Antibody Fv variants against argininosuccinate lyase

The target is argininosuccinate lyase from Alphaproteobacteria, possibly a single domain of the protein. The modelled site spans several strands and the loops beside them, mixing acidic patches with nonpolar side chains.

Target sequence: MRYGFAALLATVVASPALAEDLVFTLVNESSHTIVEMYVSPVEQEDWGENILTVEEVAPGTGGDVTIADGLDVCDYDIRLVSAEGGDTNVTQNLCEMTTLTVSD

Starting Fv: VH: EVQLVQSGAEVKKPGESLKISCKGSGYDFTNYIIGWVRQMPGKGLEWMGMIKPVVLKAYYSEKFKVQVTISADKSISTAYLQWSSLKASDTAMYYCARELLTFGDKSGYWGQGTLVTVSS VL: DIVMTQTPLSLSVTPGQPASISCRSSQSVVFSVGTNSLHWYLQKPGQSPQLLIYEASYRASGVPDRFSGSGSGTDFTLKISRVEAEDVGVYYCMQYYQKLSTFGQGTKVEIK

Co-folded model of the target and the binder:
């Protein structure tokens, strides 16, 4: 058993329902405790709000993230912030790659 | 070891085009943003913009957004900074830098710089 | 744009004495759980910039413990507890709060 899982519920402000929500699974294989998460289309300059609905995602855990921003786009920037200091950014096509694994 | 190696110094005239390069090695090039930084003679650092090689998308500071083009070629792990028509005010040192991802290596990586001189 | 203002712009220090550099942002660069989107860099004479401090307060790999960073929100400080000859150069703060970054003007540190 590689992971302990915590259920993650993260949402972005929804617009009128012209586009399907995106769901991806975050898998924390890093030594870091993730305490903030930001998900933003790559075309946006701003990160928006912290969407993490649990207090943390501990090392070896994970869960599902829902993006309900009403946009019809696939490429997202994802910013993760560590309780131990540091942050990381990942860019991913969330229409095609539905699991994001974070490692050291 | 992680390295960013930039193309050599350039001497140009106003109105000429130029494309300078930054080749990354020792890491997975597509997983890291490459930023470009200008330093005019005797001046401080100015952030110009960046490229996300995984999706080949570039972001620019407002000052530089119509002055330069930032691009990359993933097949040769190389980012580019390009002018269609140089001005004398483009004379500067240009650095590339890899995005700091602090979950891992906290070393920060910069290229050695490319000096661009534009004079008539 | 977020403007980063450094003070002083130049600093002359007797070897072995402390130095302190201030960086102030025109708007807050802290996220909700106290994470500050600010790095400190040193550019030694004739060299590329190098990372010293990330996220306001954490030392980068290989950086001596005489360097420390503090502050939050809009006001940040880099301290060198005992300046050595190798610390000469120009120090920059850089914010990366949103996806676009900006540098401070730089603080030149010299040994007198």
């Amino acid at each position: 058993m590689r992971y302990g899982f915590a259920a993650l519920l993260a949402t972005v402000v929804a617009s009128p329902a012209l586009a399907e929500d995106l769901v991806f699974t975050l898998v924390n294989e890093s030594s870091h405790t993730i305490v903030e998460m930001y998900v933003s289309p790559v075309e946006q300059e701003d990160w928006g709000e912290n969407i993490l609905t649990v207090e943390e995602v501990a090392p070896g855990t994970g869960g599902d993230v829902t993006i309900a921003d009403g946009l019809d786009v696939c490429d997202y920037d994802i910013r993760l912030v560590s309780a131990e200091g540091g942050d990381t950014n990942v860019t991913q096509n969330l229409c095609e790659m539905t699991t994001l694994t974070v490692s050291d | 070891e992680v390295q960013l190696v930039q193309s050599g110094a350039e001497v140009k005239k106003p109105g000429e085009s130029l494309k300078i390069s930054c080749k990354g090695s020792g890491y997975d090039f597509t997983n890291y943003i490459i930023g470009w930084v200008r330093q005019m003679p005797g001046k401080g650092l100015e952030w110009m913009g960046m490229i996300k090689p995984v999706v080949l998308k570039a972001y620019y500071s407002e000052k530089f957004k119509v002055q330069v083009t930032i691009s990359a070629d993933k097949s040769i792990s190389t980012a580019y900074l390009q002018w269609s028509s140089l001005k004398a005010s483009d004379t500067a040192m240009y650095y590339c830098a890899r995005e700091l991802l602090t979950f891992g290596d906290k070393s920060g990586y910069w290229g050695q710089g490319t000096l661009v001189t534009v004079s008539s | 744009d977020i403007v980063m203002t450094q003070t002083p712009l130049s600093l002359s220090v007797t070897p072995g004495q402390p130095a302190s550099i201030s960086c102030r942002s025109s708007q807050s660069v802290v996220f909700s759980v106290g994470t500050n989107s600010l790095h400190w860099y040193l550019q030694k004479p004739g060299q590329s910039p190098q990372l010293l401090i990330y996220e306001a307060s954490y030392r980068a790999s290989g950086v001596p413990d005489r360097f420390s960073g503090s502050g939050s929100g809009t006001d940040f400080t880099l301290k060198i507890s005992r300046v050595e000859a190798e610390d000469v150069g120009v120090y920059y703060c850089m914010q990366y709060y949103q996806k676009l970054s900006t540098f401070g003007q730089g603080t030149k540190v010299e040994i007198k």

Every structure and binding outcome here is a computer prediction, and none has been measured. Binder residues carry H: for the heavy chain or L: for the light chain, while target residues have no prefix. Numbering is sequential along each chain. Each mutant is compared with the parent, the best design up to that point.

Mutant 1. L:K99→R changes a CDR-L3 lysine that forms a salt bridge with D77, lies against W47, and hydrogen-bonds to S40 and the backbone of P41, Q44 and E45. Predicted affinity falls. Arginine keeps the salt bridge and most of the hydrogen bonds, but the backbone pairing with E45 goes, as do the contacts of neighbouring L:Q98 and L:L100 with E45 through W47. The larger charged group probably fits this loop less well.

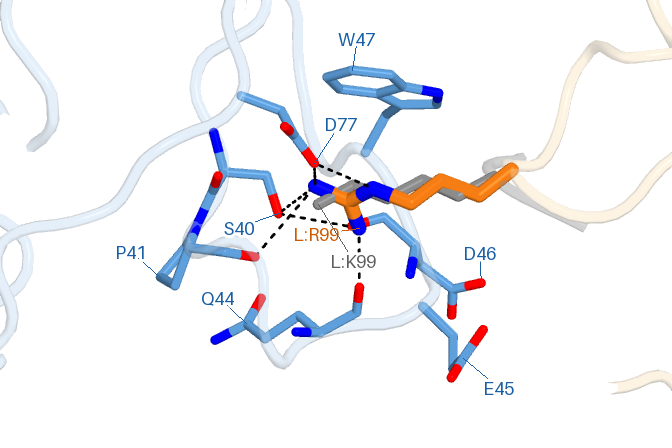
L:K99→R beside target S40, P41, Q44 through W47 and D77, with the old side chain gray, the new one orange and target residues blue. Here and below, any dashes link polar atoms that lie close in one sampled model; the text counts only contacts that most of the models share.

Mutant 2. L:G34→Y places an aromatic ring in CDR-L1, where glycine has no consistent contact with the target. The mutant is predicted to bind more tightly and becomes the parent. The tyrosine rests against V35, E36, V81 and A83. Covering this largely nonpolar patch appears to outweigh the loss of a hydrogen bond between the L:V33 backbone and E36.

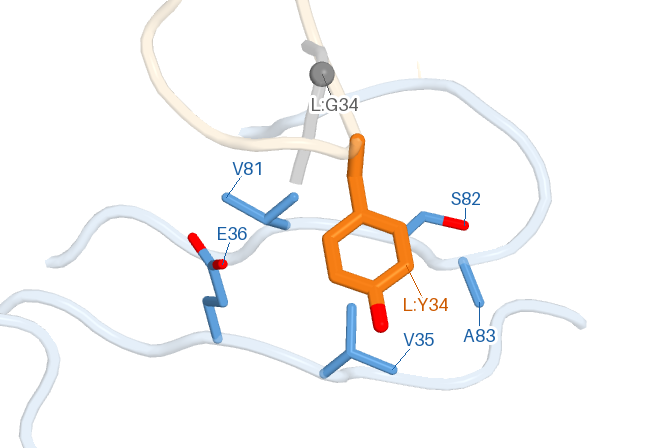
L:G34→Y beside target V35, E36, V81, S82 and A83, with the old binder overlaid on the new pose.

Mutant 3. L:L100→I moves the branch point of a CDR-L3 side chain that only grazes E45. Predicted affinity is essentially unchanged, and the parent stays. Isoleucine makes the same marginal contact, which suggests that the difference in shape matters little at this edge of the interface.

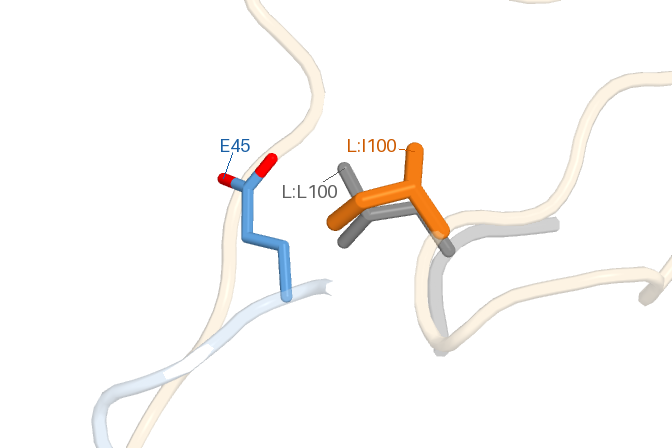
L:L100→I beside target E45.

Mutant 4. L:K99→N puts a short, neutral amide in place of the lysine that links D77 with S40 and the adjoining loop. Predicted affinity decreases sharply. Asparagine manages only a faint contact with E45. Nearby, L:Q98 lets go of D46 and W47, and the L:Y97 backbone loses its hydrogen bond to R79, although H:Y59 gains contact with E45. Without the charge and reach of lysine, much of CDR-L3 seems to lose its seating.

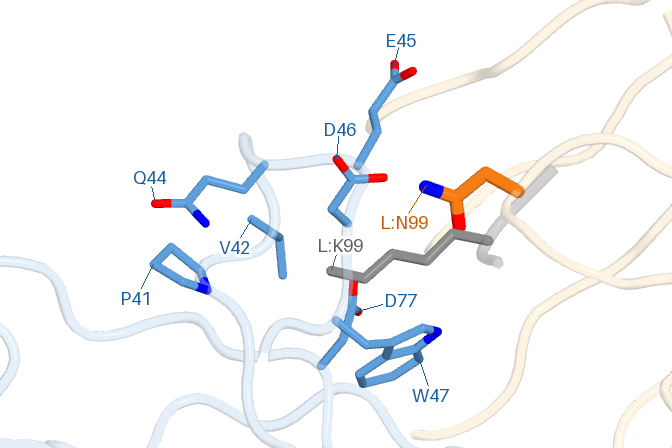
L:K99→N beside target P41, V42, Q44 through W47 and D77.

Mutant 5. H:G104→E adds an acidic side chain to CDR-H3, at a glycine that just brushes the target's D104. The calculation shows no real preference, so glycine is kept. Glutamate hydrogen-bonds to H32 but also brings its negative charge close to D104. Hydrogen bonds from H:F103 to H32 and from H:T102 to the D87 backbone disappear, while the H:L101 backbone gains one to T88. These gains and costs may simply cancel.

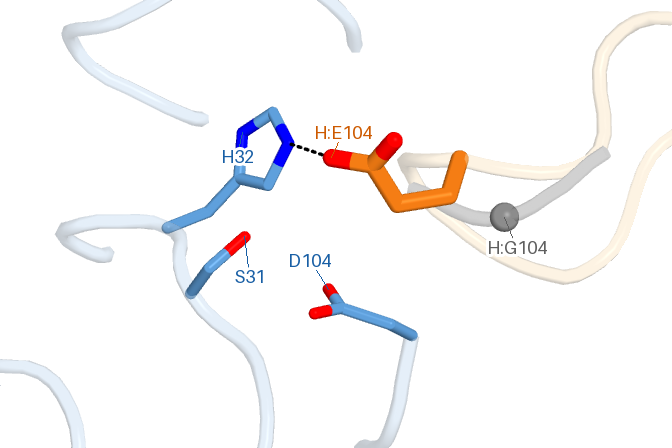
H:G104→E beside target S31, H32 and D104.

Mutant 6. L:K99→F trades the lysine that pairs with D77 and hydrogen-bonds to S40, P41 and Q44 for a nonpolar ring. This substitution is predicted to destabilize the complex greatly. Phenylalanine lies against E45, D46, W47 and D77 without making any of the polar bonds. CDR-H2 contacts also shift, with H:K52 and H:V55 reaching V42 and H:V55 leaving T91. Bulk alone is apparently a poor match for a site lined with oxygen atoms.

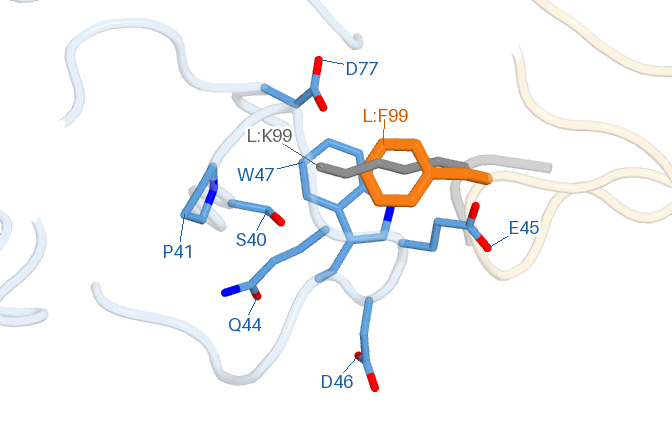
L:K99→F beside target S40, P41, Q44 through W47 and D77.

Mutant 7. L:K99→S leaves a small hydroxyl where lysine extends past W47 to S40 and D77. The mutant is predicted to bind far more weakly. Serine touches E45 and hydrogen-bonds to its backbone, but the salt bridge and the bonds to S40, P41 and Q44 are gone. The neighbouring CDR-L3 contacts survive this time, which points to the lysine's own interactions as the main loss.

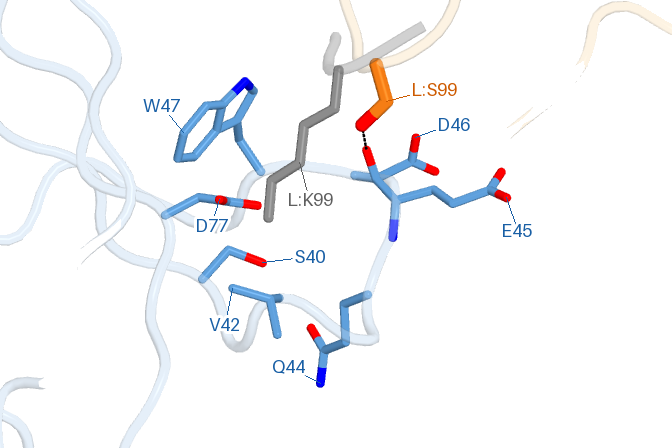
L:K99→S beside target S40, V42, Q44 through W47 and D77.

Mutant 8. H:G104→I introduces a branched, nonpolar side chain at the CDR-H3 glycine that skims the target's D104. Predicted affinity holds about level, and the substitution is not carried forward. Isoleucine makes fuller contact with D104, while the H:F103 backbone loses its hydrogen bond to H32. The acidic end of the target chain probably offers little to a hydrophobic group.

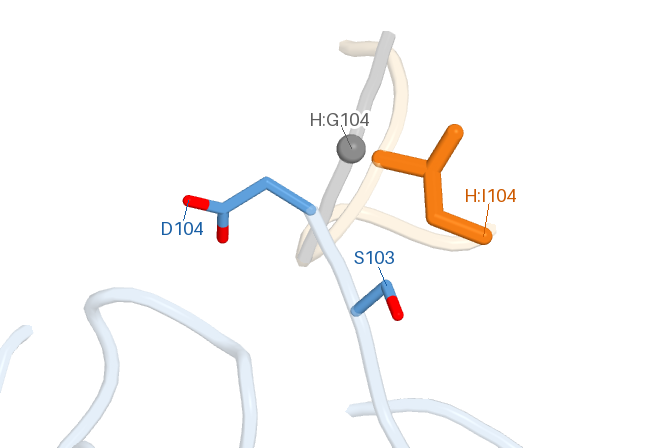
H:G104→I beside target S103 and D104.

Mutant 9. L:K99→R is now made in the parent carrying L:Y34, where lysine still holds D77, S40 and the loop backbone. It is disfavored by the calculation. Arginine retains the salt bridge and hydrogen-bonds to S40, Q44 and E45, but loses P41 and W47. Although the details differ from mutant 1, arginine costs less than the neutral replacements. Positive charge thus seems to supply part of what the site needs, and lysine's slimmer shape the rest.

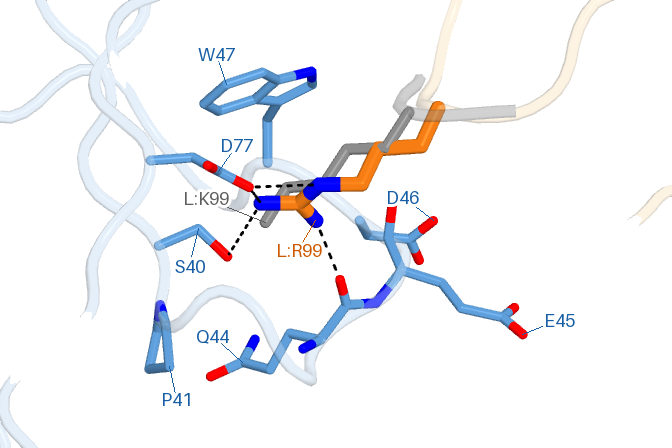
L:K99→R beside target S40, P41, Q44, E45, D46, W47 and D77.

Mutant 10. H:K52→W replaces a CDR-H2 lysine that touches T91 and forms its own salt bridge with D77. Predicted affinity decreases. Tryptophan stays against D77 but cannot pair with its charge, and the T91 contact is lost. The likely reading is that D77 is best met by a positive partner from each binder chain.

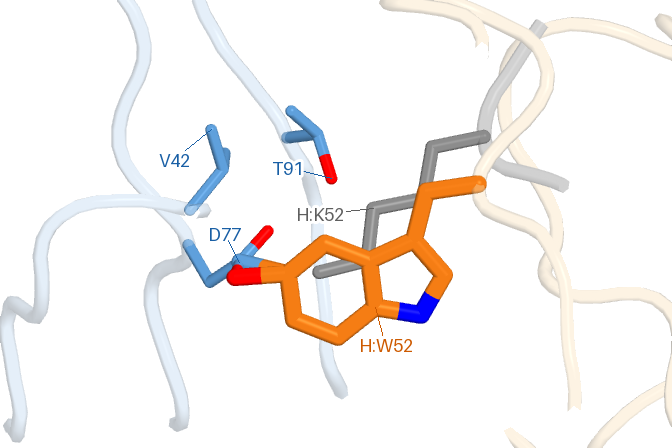
H:K52→W beside target V42, D77 and T91.

Mutant 11. H:V55→T swaps a methyl for a hydroxyl on a CDR-H2 valine that sits against D75 and T91. The mutant is predicted to bind more weakly. Threonine keeps D75 but no longer touches T91. Because the two side chains are close in size and shape, the cost plausibly comes from lost nonpolar contact.

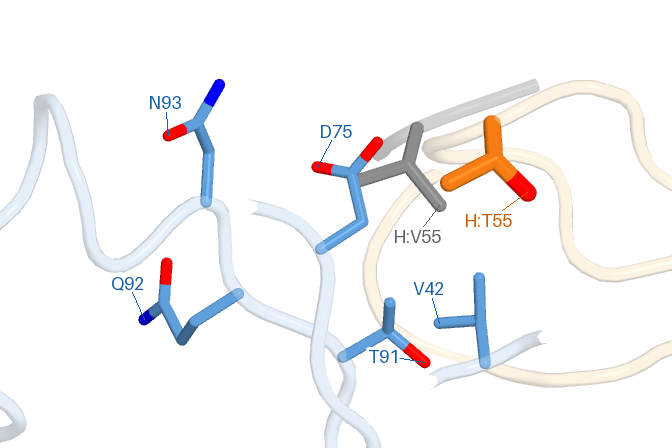
H:V55→T beside target V42, D75, T91, Q92 and N93.

Mutant 12. L:Y97→K puts a positive charge at a CDR-L3 position that hydrogen-bonds to R79 through its backbone. The substitution is predicted to destabilize the complex. Lysine makes only glancing contact with W47 and R79, the backbone bond to R79 passes to L:Y96, and L:Q98 loses D46 and W47. Repulsion from R79 may unsettle the loop, even though the target is acidic overall.

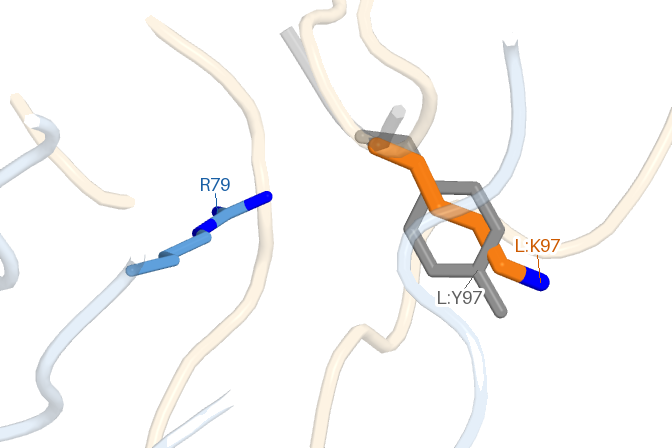
L:Y97→K beside target R79.

Mutant 13. H:F103→N changes a CDR-H3 phenylalanine nestled among H32, I34, L80, S82, G86, D87, T88 and V102. Predicted affinity falls. Asparagine touches and hydrogen-bonds to T88 alone, and the backbone bond to H32 is lost. That polar contact probably cannot replace burial of the ring against I34, L80 and V102.

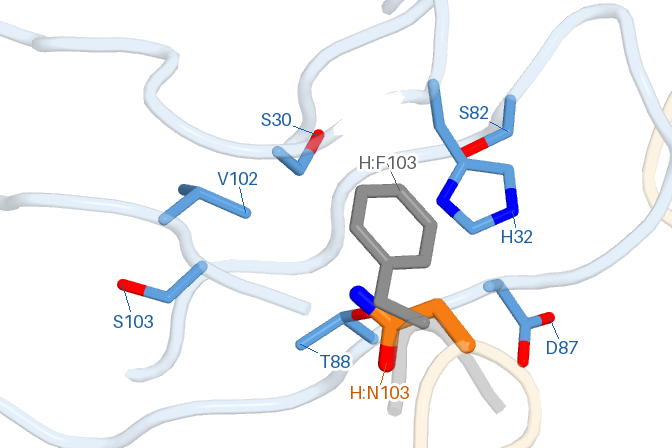
H:F103→N beside target S30, H32, S82, D87, T88, V102 and S103.

Mutant 14. L:Y58→F removes the hydroxyl from a CDR-L2 tyrosine that lies over G85. The mutant is predicted to bind about as tightly as the parent, which is retained. Phenylalanine covers G85 as well, so the ring appears to be enough for this contact.

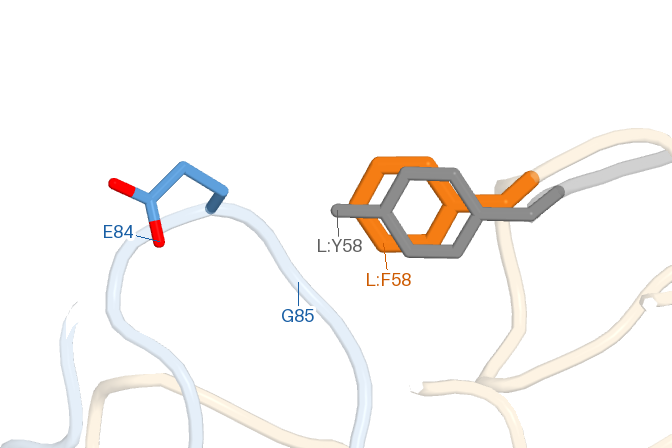
L:Y58→F beside target E84 and G85.

Mutant 15. L:Y97→M puts a flexible, uncharged side chain on the residue whose backbone bonds to R79. Predicted affinity hardly moves, and tyrosine stays. Methionine preserves the hydrogen bond. Taken with mutant 12, this suggests that the ring is dispensable and that lysine's cost comes from its charge or its effect on the loop.

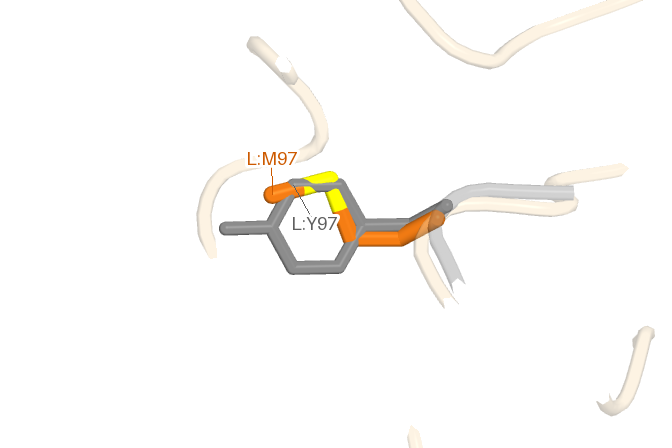
L:Y97→M, with no target residue near enough to be drawn.

Mutant 16. H:F103→Q sets an amide longer than asparagine into the pocket where phenylalanine meets I34, L80, V102 and their neighbours. The mutant is disfavored by the calculation. Glutamine hydrogen-bonds to S82 and T88 but makes none of the ring's nonpolar contacts. Both amides find polar partners and still fall short, consistent with a pocket that prefers hydrophobic bulk.

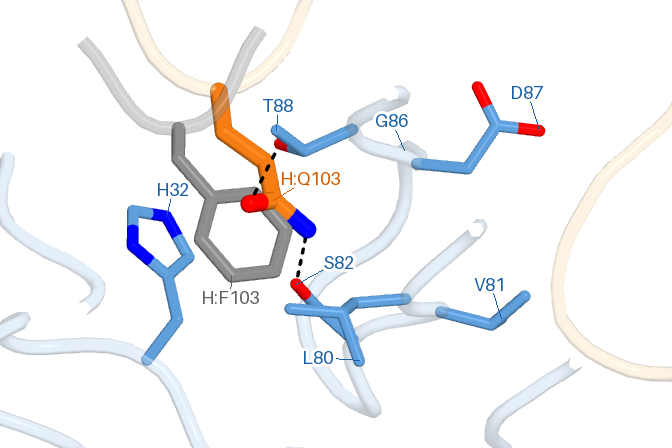
H:F103→Q beside target H32, L80, V81, S82, G86, D87 and T88.

Mutant 17. H:K57→Y replaces a CDR-H2 lysine that forms a salt bridge with E43. Predicted affinity rises, and this mutant becomes the parent. Tyrosine lies along V42 and E43, and nearby H:Y59 gains contact with E45. A salt bridge open to water often contributes little, so covering this loop with a ring may be worth more than the lost charge pair.

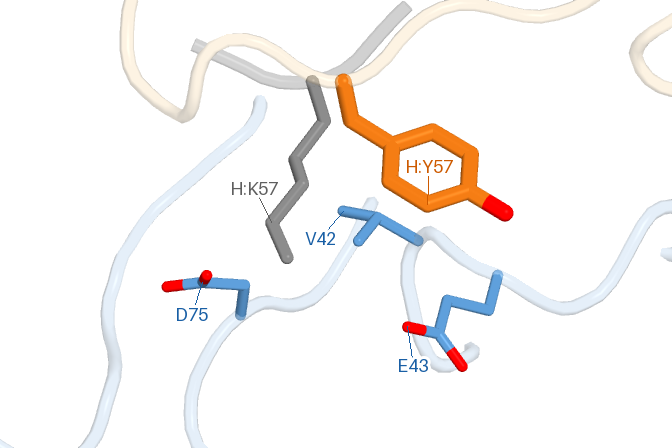
H:K57→Y beside target V42, E43 and D75.

The best design overall is mutant 17, which carries L:G34→Y/H:K57→Y and is predicted to bind far more tightly than the starting Fv. Its interface is modelled with confidence.

Final Fv: VH: EVQLVQSGAEVKKPGESLKISCKGSGYDFTNYIIGWVRQMPGKGLEWMGMIKPVVLYAYYSEKFKVQVTISADKSISTAYLQWSSLKASDTAMYYCARELLTFGDKSGYWGQGTLVTVSS VL: DIVMTQTPLSLSVTPGQPASISCRSSQSVVFSVYTNSLHWYLQKPGQSPQLLIYEASYRASGVPDRFSGSGSGTDFTLKISRVEAEDVGVYYCMQYYQKLSTFGQGTKVEIK

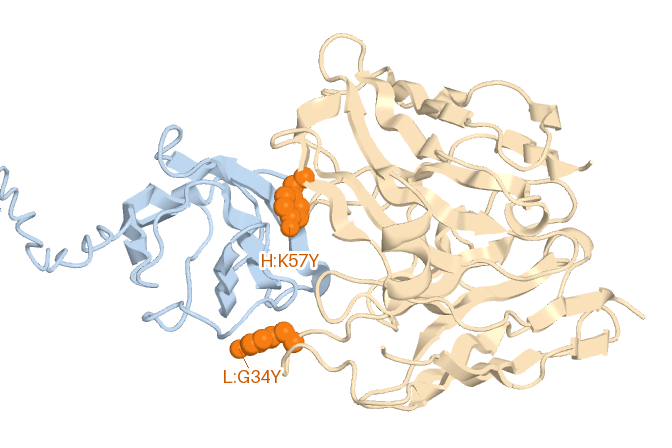
The whole final complex, with the target pale blue, the binder pale orange and the side chains changed by L:G34→Y/H:K57→Y as orange spheres.

Against this target, the predictions favor lysine at L:99 above all, where it pairs with D77 and hydrogen-bonds to S40 and the adjoining loop. They also favor lysine at H:52 as another partner for D77. Around these charges, the preferred side chains are aromatic or nonpolar: phenylalanine at H:103 against I34, L80 and V102, tyrosine at L:34 over V35, V81 and A83, tyrosine at H:57 along V42 and E43, and valine at H:55 against T91. The substitutions tried at L:58, L:100 and H:104 make little predicted difference, and L:97 accepts methionine with its backbone bond to R79 intact.

The calculation disfavors removing either charge at D77, using arginine at L:99, placing polar side chains at H:103 or H:55, and adding lysine at L:97 near R79. Although the target is acidic, positive charge appears to pay only where it has well-placed partners, and beside E43 an aromatic ring is predicted to do better.